The target is a fibulin C-terminal Ig-like domain-containing protein from a bony vertebrate, and the sequence shown may be just one domain of it. The site lies on several strands and nearby loops, and the binder is a 113-residue nanobody.

Target sequence: MVISLPAIRDFNRPEEIVFLRTAAPAHSAHWPNPHNIIFDIQGGNVQSSFDIVKRYERGAAVGVVRQVKPITGPLQTVLKVAMNHVTSGVISHRNIINLHIFVSKFWF

Starting nanobody: QVQLVESGGGLVQPGRSLRLSCAASGYISSNTYMAWYRQAPGKQRELVASIYGASDTYYADSVKGRFTISRDNGKNTVYLQMNSLKPEDTAVYYCNVRSAEYWGQGTQVTVSS

Residues are numbered sequentially along each chain, without an antibody numbering scheme. Structures and outcomes alike are computed rather than measured, with each effect reflecting how a model rates the interface. Every round modifies the best design so far and is compared with it.

Round 1. Binder Y27 grazes the target near I41 and N45, Y52 touches target N36, I38 and V86, and D56 hydrogen-bonds to target H35. What do Y27E, Y52K and D56E do together?

Prediction: The combination is predicted to be very harmful, leaving no reliable pose. Trading aromatic rings for charges may suit this partly hydrophobic surface poorly.

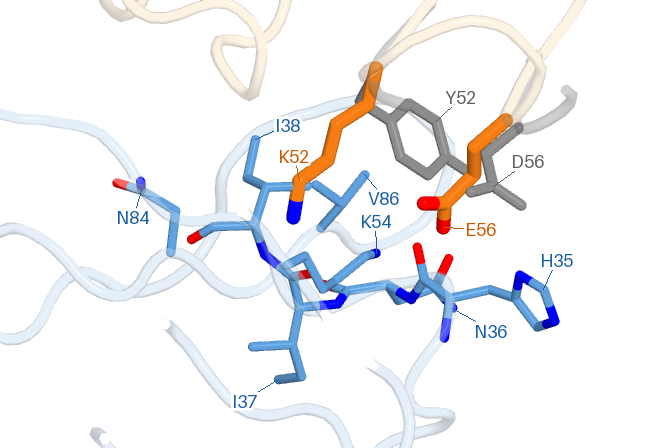
Y52K and D56E are overlaid on the earlier pose near H35, N36 and I38, with old side chains gray, new ones orange and target residues blue. Throughout, dashed lines are the polar contacts of just the one model drawn; the discussion ignores those that don't recur across predictions.

Round 2. Binder Y33 lies against target I38, G89, V90 and I91, S50 hydrogen-bonds to the target G89 backbone, and S99 touches target I91. How do Y33T, S50D and S99R fare?

Prediction: Considerable harm is expected, and the model cannot place the binder confidently. The new charges may be awkward beside these nonpolar residues.

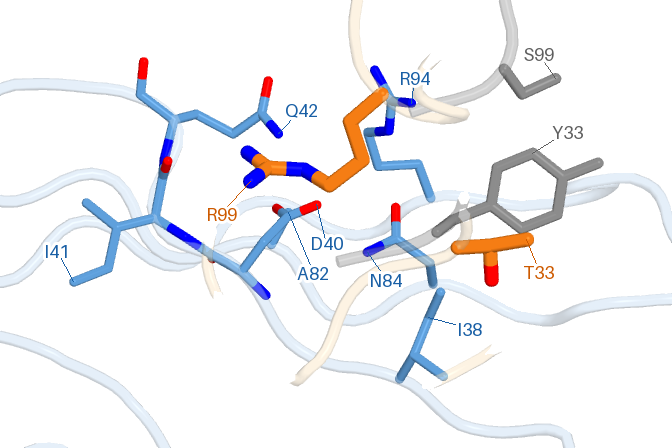
Y33T and S99R are overlaid near target I38, D40 and R94.

Round 3. What if binder Y33, which also hydrogen-bonds to the target G89 backbone, gets a larger ring through Y33W?

Prediction: This replacement is predicted to be very harmful. No dependable pose emerges, perhaps because tryptophan is too bulky here.

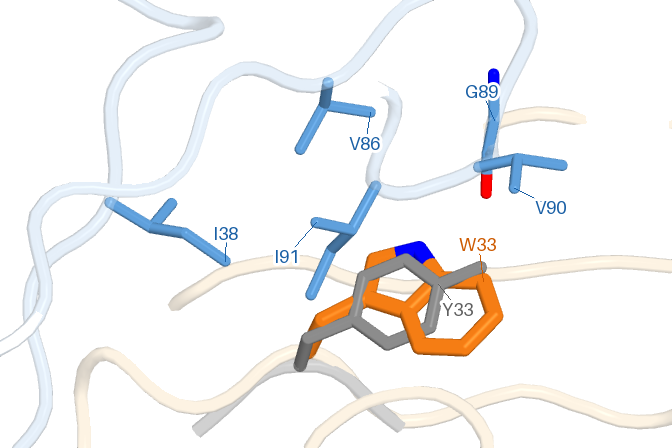
Y33W is overlaid near target I38, V90 and I91.

Round 4. Binder Y33 covers the hydrophobic patch, Y52 reaches target N36, I38 and V86, and D56 meets target H35. What follows from Y33L, Y52S and D56S?

Prediction: The set is predicted to be helpful and becomes the best design so far. L33 rests on target I38, V90 and I91, S52 touches target I38, and S56 has no lasting partner. Binder Y27 and N31 gain hydrogen bonds to target N45 and the F39 backbone respectively, while R98 loses its bond to the target I41 backbone. Smaller side chains may let CDR1 settle closer, though no single replacement can be credited.

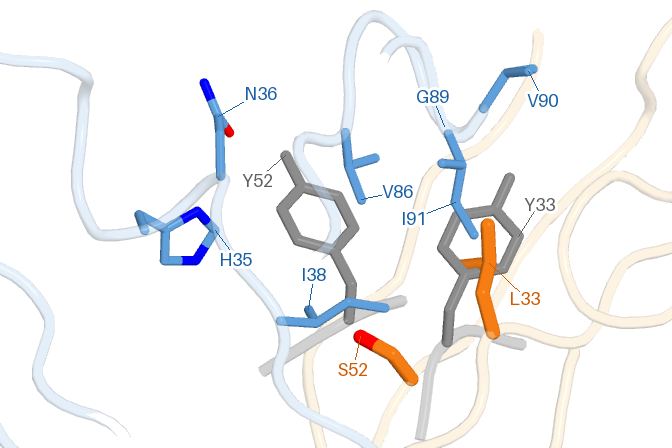
Y33L and Y52S are shown with target I38, V90 and I91.

Round 5. Binder S29 skims target D40 and I41, T32 hydrogen-bonds to target D40, and S52 touches target I38. What comes of S29N, T32M and S52I?

Prediction: Together they are predicted to be very harmful. N29 bonds to the target F39 backbone and I52 adds contact with target V86, but M32 merely rests against target D40. Binder Y27 and N31 lose their bonds to target N45 and F39, suggesting that extra packing does not repay a disrupted polar network.

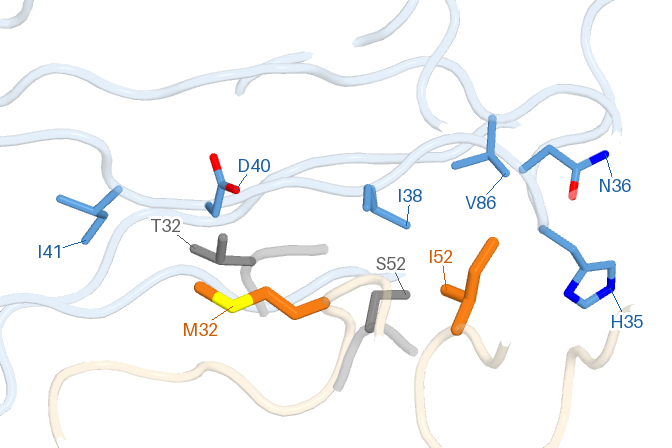
S52I and T32M are shown with target I38, D40 and V86.

Round 6. Binder Y27 now lies along target I41 and Q42 and hydrogen-bonds to N45, while T32 meets target D40 and S52 target I38. How about Y27L, T32L and S52K?

Prediction: The expected harm is large, with no convincing pose. Neither leucine can supply the hydrogen bond of the hydroxyl it displaces.

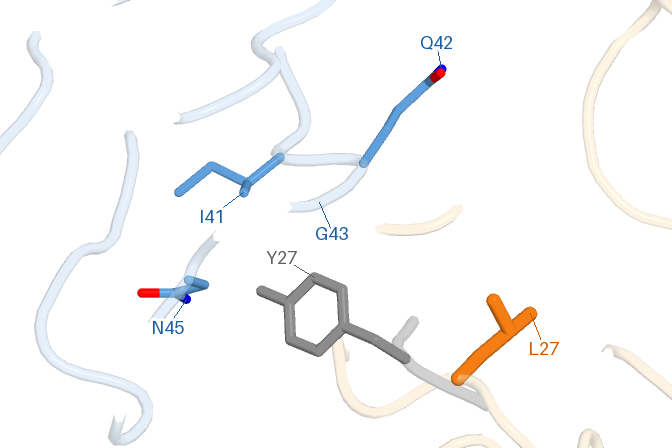
Y27L is overlaid near target I41, Q42 and N45.

Round 7. Binder Y58 leans on the target loop at S88 and G89. What does Y58D do?

Prediction: It is predicted to be very harmful, and the binder's placement becomes uncertain. A short, charged aspartate probably cannot cover the loop as a flat ring does.

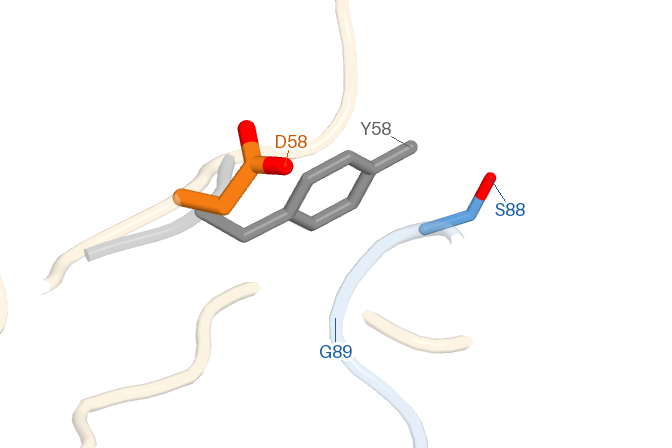
Y58D is overlaid near target S88 and G89.

Round 8. Binder S29 makes only glancing contact with target D40 and I41. What is the effect of S29T?

Prediction: The replacement is predicted to be helpful and is carried forward. T29 hydrogen-bonds to target D40. Its added methyl group may hold the hydroxyl in a useful orientation.

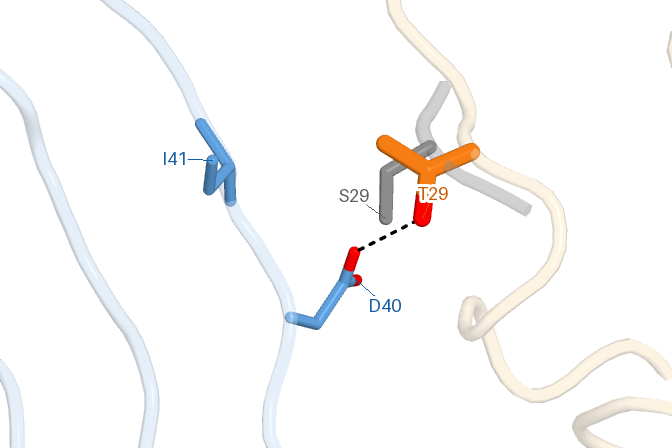
S29T is shown with target D40 and I41.

Round 9. Binder Y27 contacts target I41, Q42 and N45. How does Y27M alone fare?

Prediction: Substantial harm is predicted. The pose moves, and M27 finds no stable partner. Tyrosine's combination of ring and hydroxyl seems to anchor this edge.

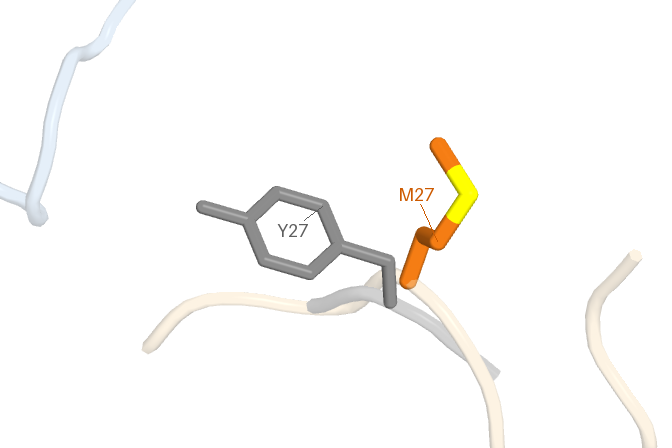
Y27M is shown with the old binder overlaid on the new pose and no target residue close enough to draw.

Round 10. Binder R98 forms a salt bridge with target D40, touches Q42, again bonds to the I41 backbone, and meets target R94 through its own backbone. What happens with R98N?

Prediction: This is expected to be very harmful, and no trustworthy pose remains. Asparagine lacks the reach and charge that the salt bridge needs.

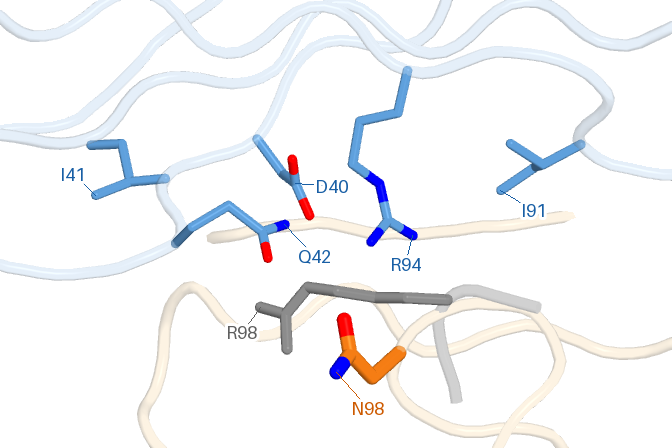
R98N is shown with target D40, I41 and R94.

Round 11. Binder Y27 hydrogen-bonds to target N45, T29 to target D40, and N31 to the target backbone at F39 and I52. What do Y27W, T29N and N31M bring?

Prediction: The trio is predicted to be very harmful, with no clear binding arrangement. Methionine cannot reproduce asparagine's bonds, though the other replacements may matter too.

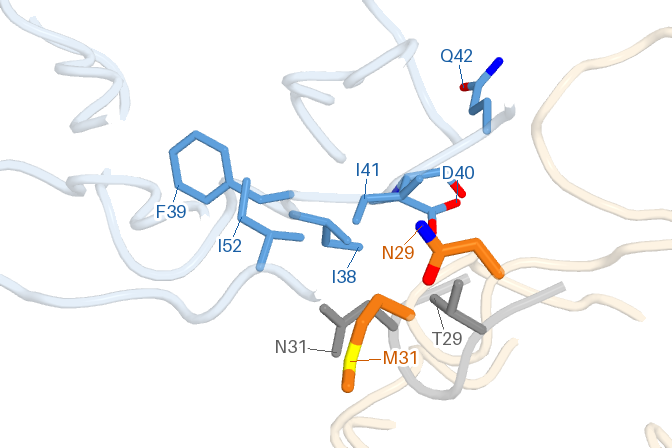
N31M and T29N are overlaid near target F39, D40 and I52.

Round 12. Binder T32 bonds to target D40, L33 sits on target V90 and I91, and Y58 covers target S88 and G89. How do T32I, L33V and Y58G compare?

Prediction: They are expected to do great harm, leaving the pose unresolved. Losing a hydroxyl while shrinking the packing surfaces may explain it.

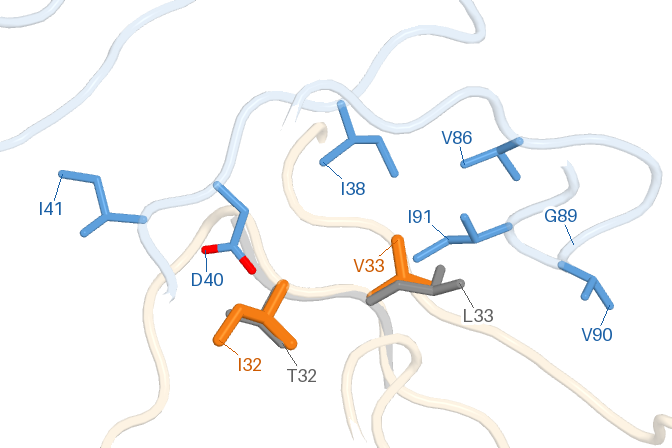
L33V and T32I are overlaid near target D40, V90 and I91.

Round 13. What if binder R98, the charged partner of target D40, becomes aromatic through R98F?

Prediction: The change is predicted to be very harmful, and no firm pose appears. Phenylalanine offers bulk but cannot pair with a carboxylate.

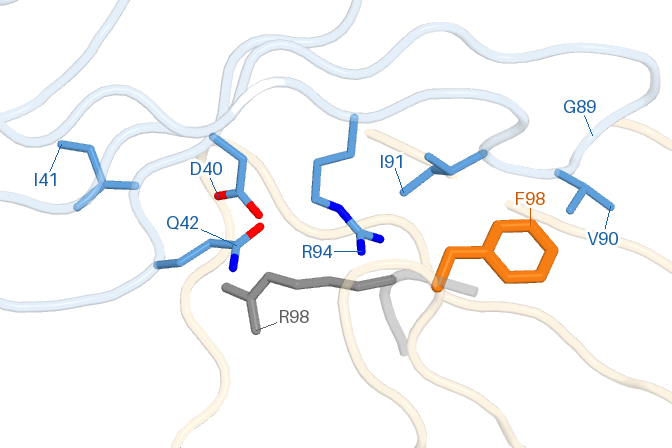
R98F is overlaid near target D40, Q42 and R94.

Round 14. Binder S50 and S99 hydrogen-bond to the target backbone at G89 and I91 respectively, and R98 pairs with target D40. What results from S50Y, R98L and S99V?

Prediction: Severe harm is predicted, without a credible pose. Losing arginine could be enough, and the larger side chains may add crowding.

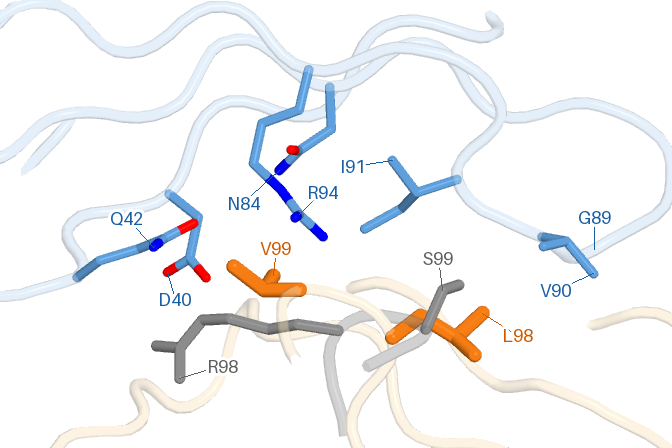
R98L and S99V are overlaid near target D40, I91 and R94.

Round 15. Binder N31 bonds to target F39 and I52, L33 touches target V90 and I91, and S99 meets target I91. What about N31A, L33A and S99N?

Prediction: This set is expected to be very harmful, with no settled placement. The alanines probably give up both hydrogen bonding and hydrophobic cover.

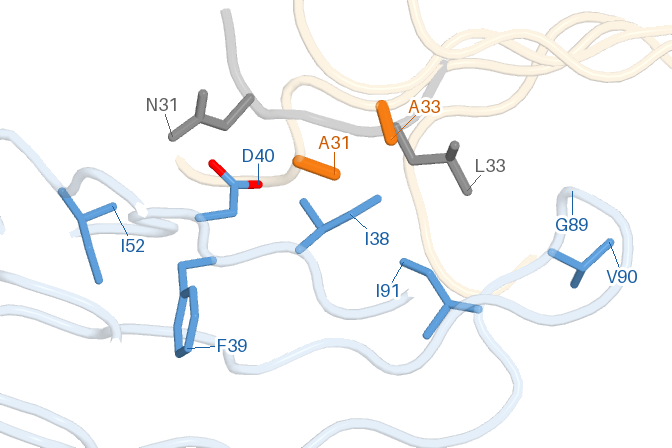
N31A and L33A are overlaid near target F39, I52 and V90.

Round 16. Binder T29 and R98 both engage target D40, and S99 sits against target I91. How do T29I, R98Y and S99K fare?

Prediction: They are predicted to be very harmful, yielding no reliable complex. Stripping partners from target D40 is a likely cause.

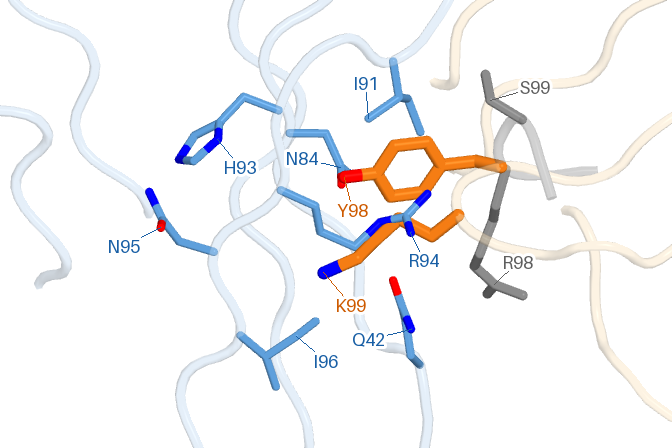
R98Y and S99K are overlaid near target Q42, I91 and R94.

Round 17. Binder S99 touches target I91 and bonds to its backbone. What does S99Y do alone?

Prediction: The expected harm is large, and the pose becomes doubtful. There may be room only for a small side chain.

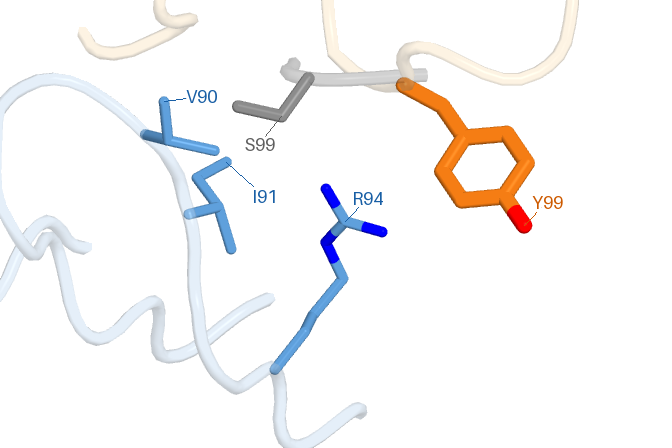
S99Y is overlaid near target V90, I91 and R94.

Round 18. Binder S50 and Y58 both contact target G89, and S99 contacts target I91. What follows from S50G, Y58L and S99M?

Prediction: The combination is predicted to be very harmful, with no well-defined pose. Losing the hydroxyls and the ring may loosen the hold on this loop.

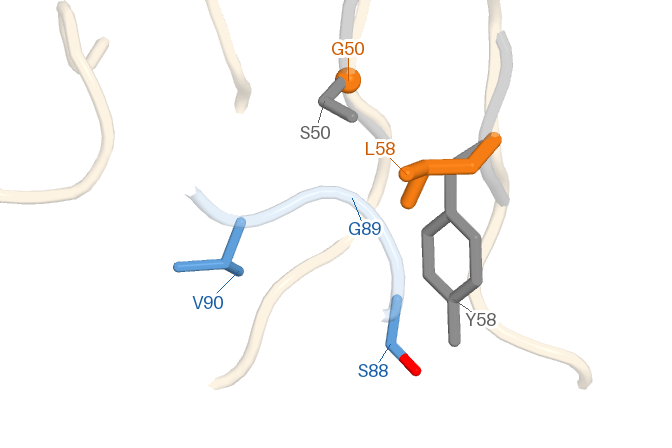
Y58L and S50G are overlaid near target S88, G89 and V90.

The best design overall comes from round 8 and carries S29T, Y33L, Y52S and D56S. Its predicted interface is far better than the starting one, though only moderately confident.

Final nanobody: QVQLVESGGGLVQPGRSLRLSCAASGYITSNTLMAWYRQAPGKQRELVASISGASSTYYADSVKGRFTISRDNGKNTVYLQMNSLKPEDTAVYYCNVRSAEYWGQGTQVTVSS

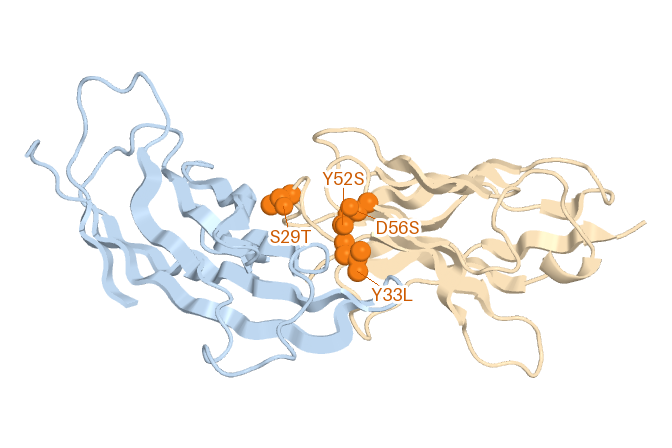
The final complex shows the target in pale blue, the binder in pale orange and the changed side chains as orange spheres.

The predictions favor a binder that surrounds target D40 with polar partners: arginine at 98 and threonines at 29 and 32. They also favor tyrosine at binder 27 against target I41, Q42 and N45, and asparagine at 31 for the target backbone. Leucine at binder 33 covers target V90 and I91, while tyrosine at 58 and framework L47 meet the loop at target G89. Small serines at binder 50, 52 and 99 fit against target G89, I38 and I91 respectively.

The models argue against removing the charge at binder 98, losing the tyrosine at 27 or 58, or placing a very bulky ring at 33 or 99. The preferences at 31, 32, 33, 50 and 52 are less certain, because they rest largely on replacements made in combination.